# Binder mutations against a Desulfacinum tetratricopeptide repeat-containing protein

Target sequence: MKPQLRTVCLQVLTLFTASVLAGCAPRTMVSLPGPWTPAPRGPAVEAPREAIPAPPARGEIREEDIESPAEGPALKKAPEPSPQYLASLRLVEEGDRALGSGDVDGAVALYEQAVQVDGYNGRAFLGLAKAWRAKGFAARSLEFARKAEILLQHDPARLKETYLLEADLYGRLGDASMEAAYQRKAQRLP

Starting minibinder sequence: GLTPGELQAFEEALVRMERQAREAEELYANATGDGDRELLREYAEYHQRLVRDHRRNIERLSQ

In silico complex, binder last:
Amino acid sequence: MKPQLRTVCLQVLTLFTASVLAGCAPRTMVSLPGPWTPAPRGPAVEAPREAIPAPPARGEIREEDIESPAEGPALKKAPEPSPQYLASLRLVEEGDRALGSGDVDGAVALYEQAVQVDGYNGRAFLGLAKAWRAKGFAARSLEFARKAEILLQHDPARLKETYLLEADLYGRLGDASMEAAYQRKAQRLP
Amino acid sequence: GLTPGELQAFEEALVRMERQAREAEELYANATGDGDRELLREYAEYHQRLVRDHRRNIERLSQ
């Protein structure tokens, strides 16, 4: 316990964390369930919380992470059309119409509802990714696109669309290596 | 209109959303830090909006 030497380093860290206000506060964030995240404040500077290791780590979301897992038999098979899935699709279709007419905020709301009705509907997450890209929030869009990718393994057309979206998002984030990698993934699909 | 199965799915989702909104309100009510309070307020407001929008969608789509 050598507070003198350790205090110099730890004191700088703890003092800064203790005096920072809510926006940057080091406060222990509650682990919140579900896909909700705080509203982004700027399109380019929003950094995901560290608790979510998904796309934020530079090399961690490389081709390997994205290509390897996904192929669970259940995800590979087309889901049986449950009432939940069908109800969720009604909302996805309305969200698609809202997005196509330029009502991006309305589309986000409809896709969020679709996720609540069926949390395994990959098309709802693809819709969220497209809507958040249209709002200029590439990092948030990418989080949803990765979920869509996992859930759409059984739907090559939607999966290809998802890979192309991910490529575009990585390009907007300045990661040309990942942009090219996802373009190649899309090209391997019919 | 909604089929009976679709309506039931919407109603079941509403029950879950209402529970989530109550839980979010409890987290906000129990918040102790200023930073956590603001975050939890936004979280509770989000879930309240989900419930409100979902009820509207059930009503609209049922006709």

All structures and binding outcomes here are computed predictions, not measurements.

## G to D at position 1

The starting binder serves as the first template. Its terminal G1, mutated to D, only grazes target R90. The variant is predicted to bind on par with the template, which is retained. D1 forms a backbone hydrogen bond to R90 and binder E6 gains contact with target L86, without evident benefit.

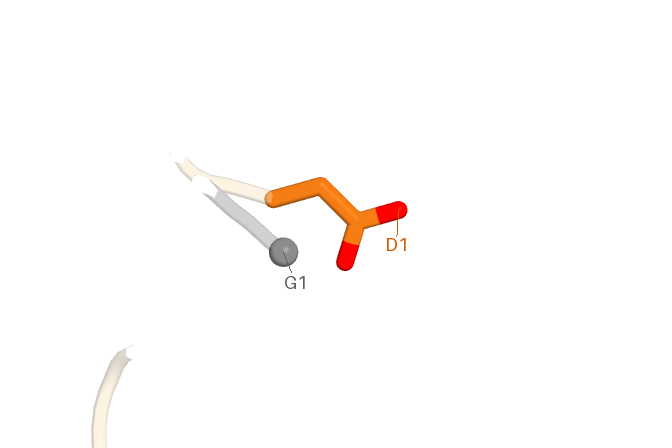
G to D at position 1, with no target residue near enough to draw; close-ups show old side chains gray, new ones orange and target residues blue. Dashes in these pictures mark polar contacts in a single prediction; the text goes by what most predictions agree on, which may be fewer bonds.

## D to K at position 53

Binder D53, on helix 2, lightly contacts target A109 and Q113. With K here, the binder is predicted to underperform the template. No reliable pose emerges; the longer, oppositely charged side chain may fit poorly against the target helix.

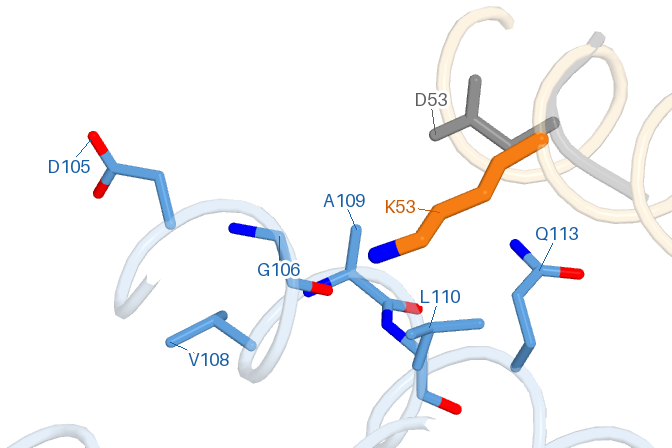
D to K at position 53, with target A109, L110 and Q113.

## F to L at position 10

Binder F10, on helix 1, packs against target A87, L91 and V117. Mutated to L, the binder is expected to bind more strongly, and it becomes the template.

L10 keeps A87 and V117 but loses L91. Binder E6 gains target L86, binder N57 hydrogen-bonds to target Q113, and binder L50 trades its backbone hydrogen bond to Q113 for packing. The smaller hydrophobic side chain may let both helices settle more closely.

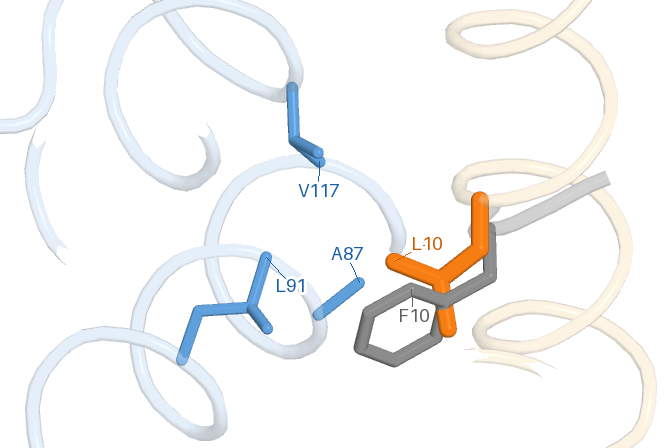
F to L at position 10, with target A87, L91 and V117.

## R to A at position 60

Binder R60, on helix 2, forms a salt bridge with target E94. Predicted binding for the A variant is weaker than for the template. It has no dependable pose, plausibly because alanine cannot supply the charge pair.

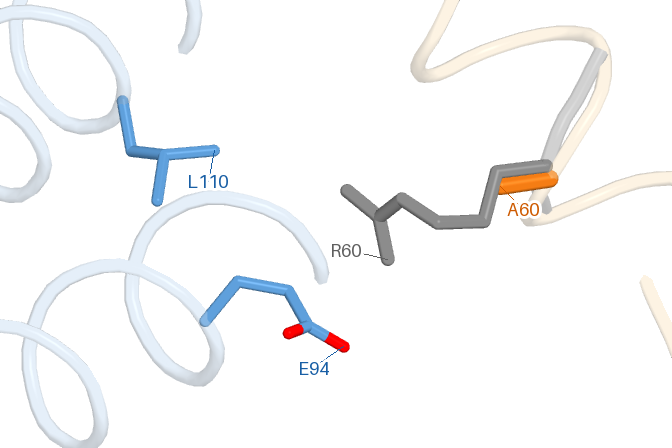
R to A at position 60, with target E94 and L110.

## Y to K at position 43

Binder Y43, on helix 2, packs against target L32, P33 and W36 and hydrogen-bonds to the P33 backbone. When K is modeled here, the complex is greatly stabilized, and this variant becomes the template.

The pose shifts and K43 keeps only W36, while binder L39 loses target L32 and binder E42 loses W36. Fewer contacts do not readily explain the gain; releasing this segment may allow better seating on the target helices.

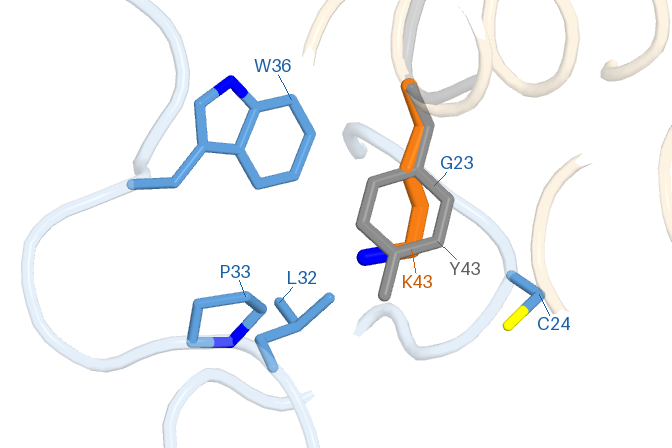
Y to K at position 43, with target L32, P33 and W36.

## E to N at position 6

Binder E6, on helix 1, packs against target L86 and A87 and forms a salt bridge with R90. The model suggests that N leaves affinity far lower than before. No reliable pose is found, probably because the shorter, neutral side chain forfeits the salt bridge.

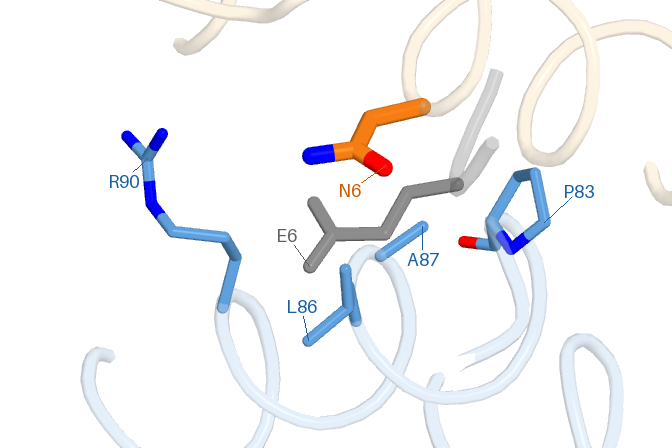
E to N at position 6, with target L86, A87 and R90.

## E to A at position 42

Binder E42, on helix 2, has no stable target contact in the template. The A variant is predicted to bind more loosely. The pose shifts and A42 also lacks a lasting partner, so direct contacts do not explain the loss.

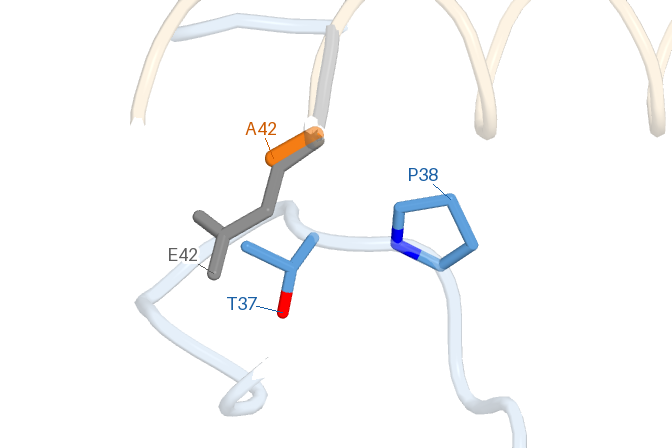
E to A at position 42, with target T37 and P38.

## L to E at position 40

Binder L40, also on helix 2, makes no persistent target contact. With E here, the binder is predicted to fall far short of the template. E40 finds no partner and the pose moves. Replacing a hydrophobic residue with a charge may disturb packing between the binder's own helices.

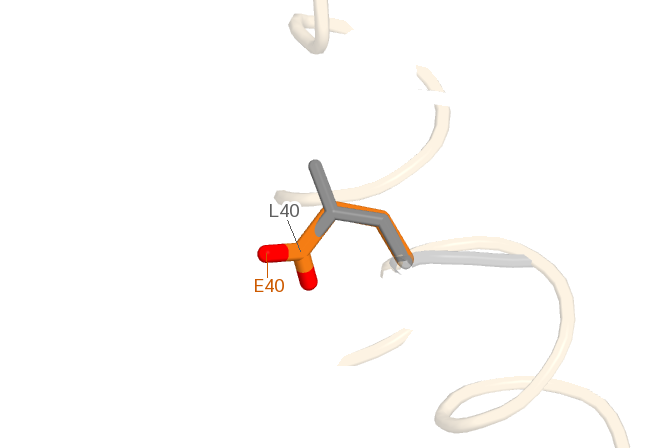
L to E at position 40, with no target residue near enough to draw.

## L to A at position 27

Binder L27, on helix 1, does not consistently touch the target. Mutated to A, the binder is expected to bind about as strongly, and the template stays. The pose shifts, but A27 remains off the interface, where this large side chain appears dispensable.

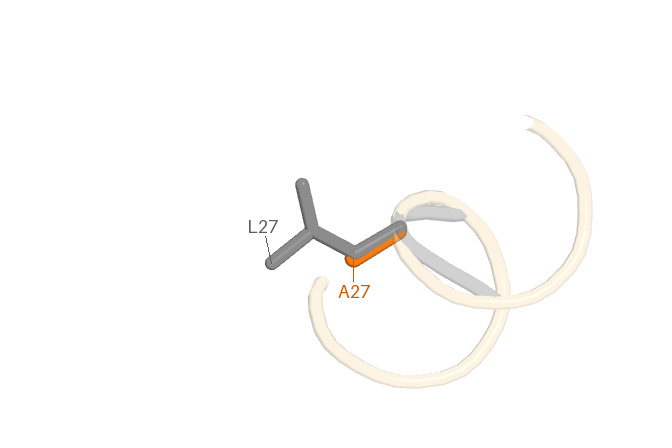
L to A at position 27, with no target residue near enough to draw.

## R to L at position 49

Binder R49, on helix 2, pairs with target E112 in the starting design but has no stable contact in the template. Predicted binding for the L variant is much weaker.

L49 gains no partner, the pose shifts, and binder Y46 and H54 lose their packing on target E112 and Q113, respectively. A positive charge near E112 may help align this helix even without a lasting salt bridge.

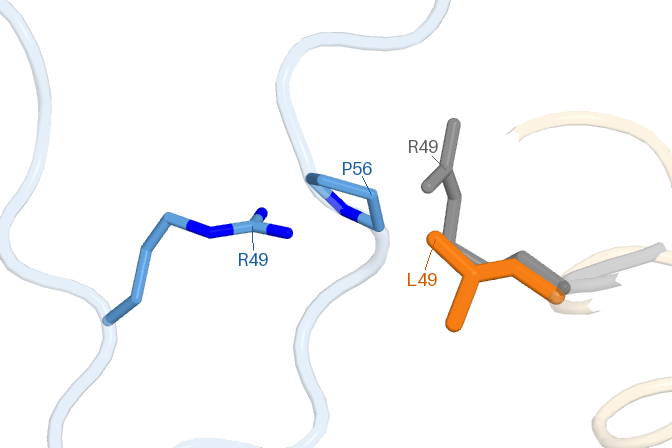
R to L at binder position 49, with the target's own R49 and P56.

## N to K at position 57

Binder N57, on helix 2, hydrogen-bonds to target Q113. When K is modeled here, the complex is strongly destabilized. No trustworthy pose results, suggesting that a long, charged side chain cannot fit beside Q113 and the nearby hydrophobic residues.

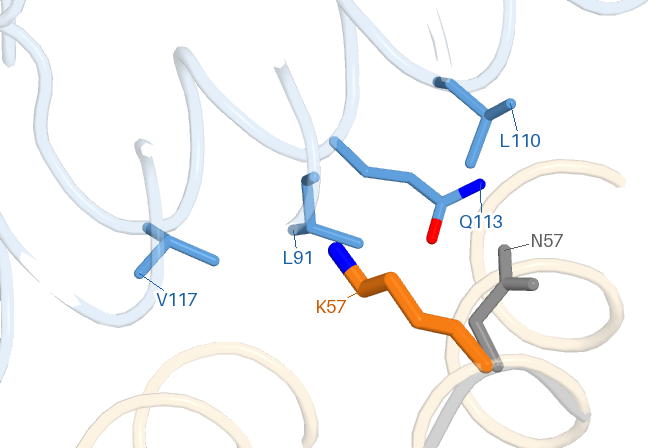
N to K at position 57, with target L91, L110, Q113 and V117.

## E to K at position 6

Binder E6 still packs against target L86 and A87 and pairs with R90. The model suggests that K leaves affinity far lower than before. The pose is unresolved, and lysine probably repels R90. With the asparagine result, this points to a need for negative charge.

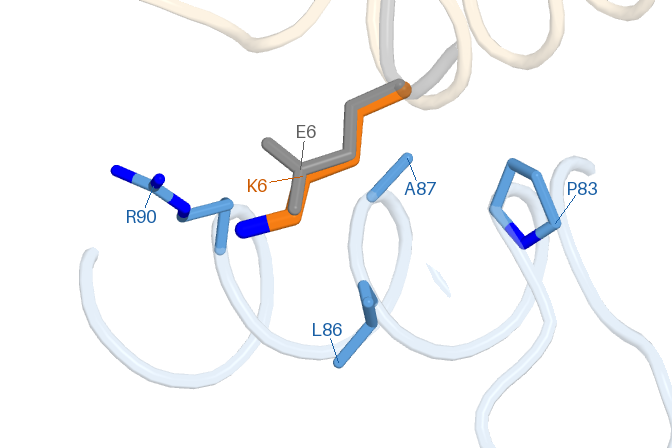
E to K at position 6, with target L86, A87 and R90.

## A to V at position 13

Binder A13, on helix 1, packs against target V117. The V variant is predicted to bind much more loosely than the template.

V13 touches target Q116 as well as V117, and the pose shifts. Binder N57 and L61 gain target L91, and L61 also reaches R90, but binder Y46 loses target E112. The branched side chain may wedge the binder out of position despite the added contacts.

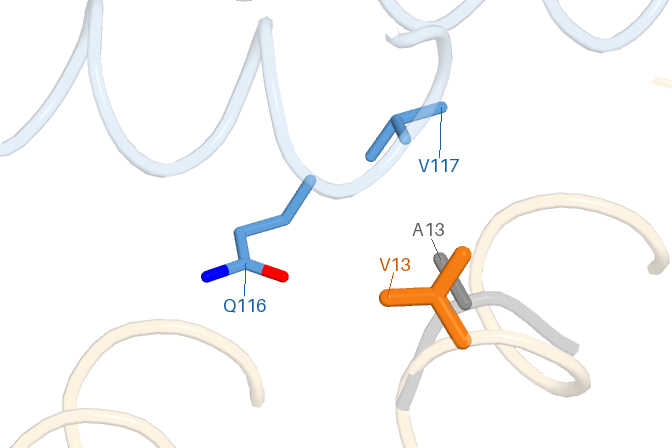
A to V at position 13, with target Q116 and V117.

## K to R at position 43

Binder K43 packs against target W36. With R here, the binder is predicted to underperform the template. The pose shifts and R43 holds no lasting contact. Positive charge alone seems insufficient; lysine may suit this position because it is slimmer than arginine or tyrosine.

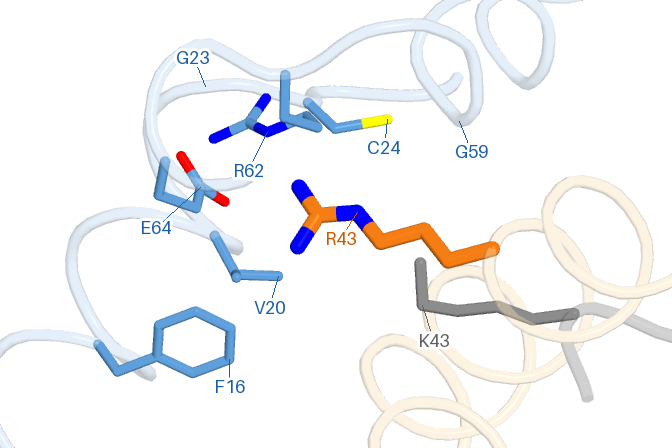
K to R at position 43, with target V20, G23, C24, R62 and E64.

## N to S at position 57

Binder N57 still hydrogen-bonds to target Q113. Mutated to S, the binder is expected to bind much more strongly, and it becomes the template.

S57 keeps the hydrogen bond, the pose shifts, and binder L61 gains packing on target L91. The shorter polar side chain may let helix 2 approach more closely, consistent with the lysine result.

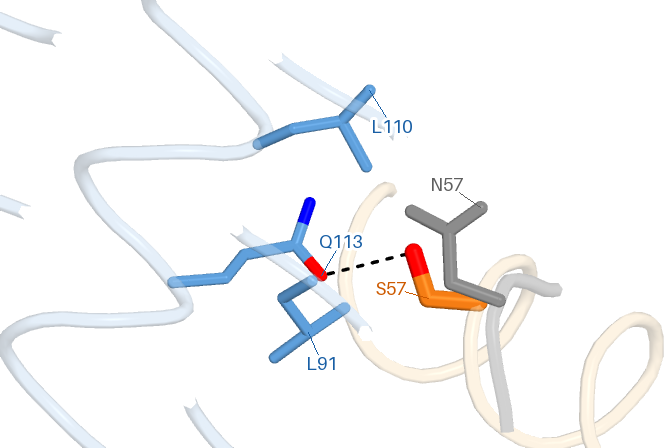
N to S at position 57, with target L91, L110 and Q113.

## Final design and target preferences

The best design carries F to L at position 10, Y to K at position 43 and N to S at position 57. It is predicted to bind far better than the starting binder, with a confidently modeled interface.

Final sequence: GLTPGELQALEEALVRMERQAREAEELYANATGDGDRELLREKAEYHQRLVRDHRRSIERLSQ

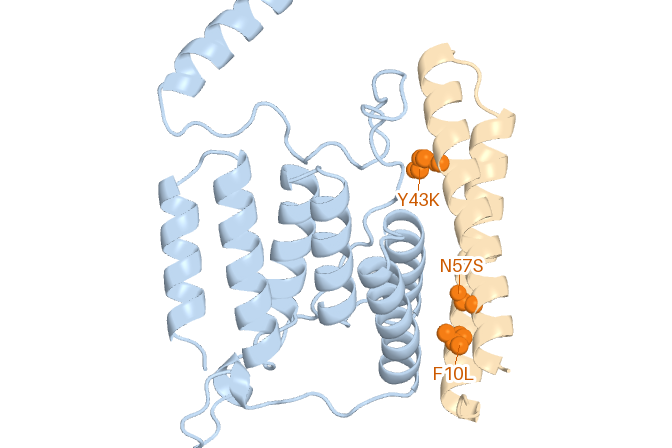
The final complex, with the target pale blue, the binder pale orange and side chains that differ from the start as orange spheres.

The predictions favor a compact interface on the target helices, flanked by two salt bridges: binder E6 with target R90, and binder R60 with target E94. Between them, they favor a medium hydrophobic residue at binder position 10 against target A87 and V117, a small one at 13 against V117, and a short polar one at 57 to bond with Q113.

Binder R16 and M17 engage target Q116, while binder Y46, L50 and H54 cover target E112, Q113 and Q116, and binder L61 packs against target R90, L91 and E94. These binder positions remain untested.

The predictions also favor binder L40, E42, K43, R49 and D53, although none makes a stable target contact in the final model. They disfavor breaking either salt bridge, adding bulk at position 13, or placing lysine at 53 or 57.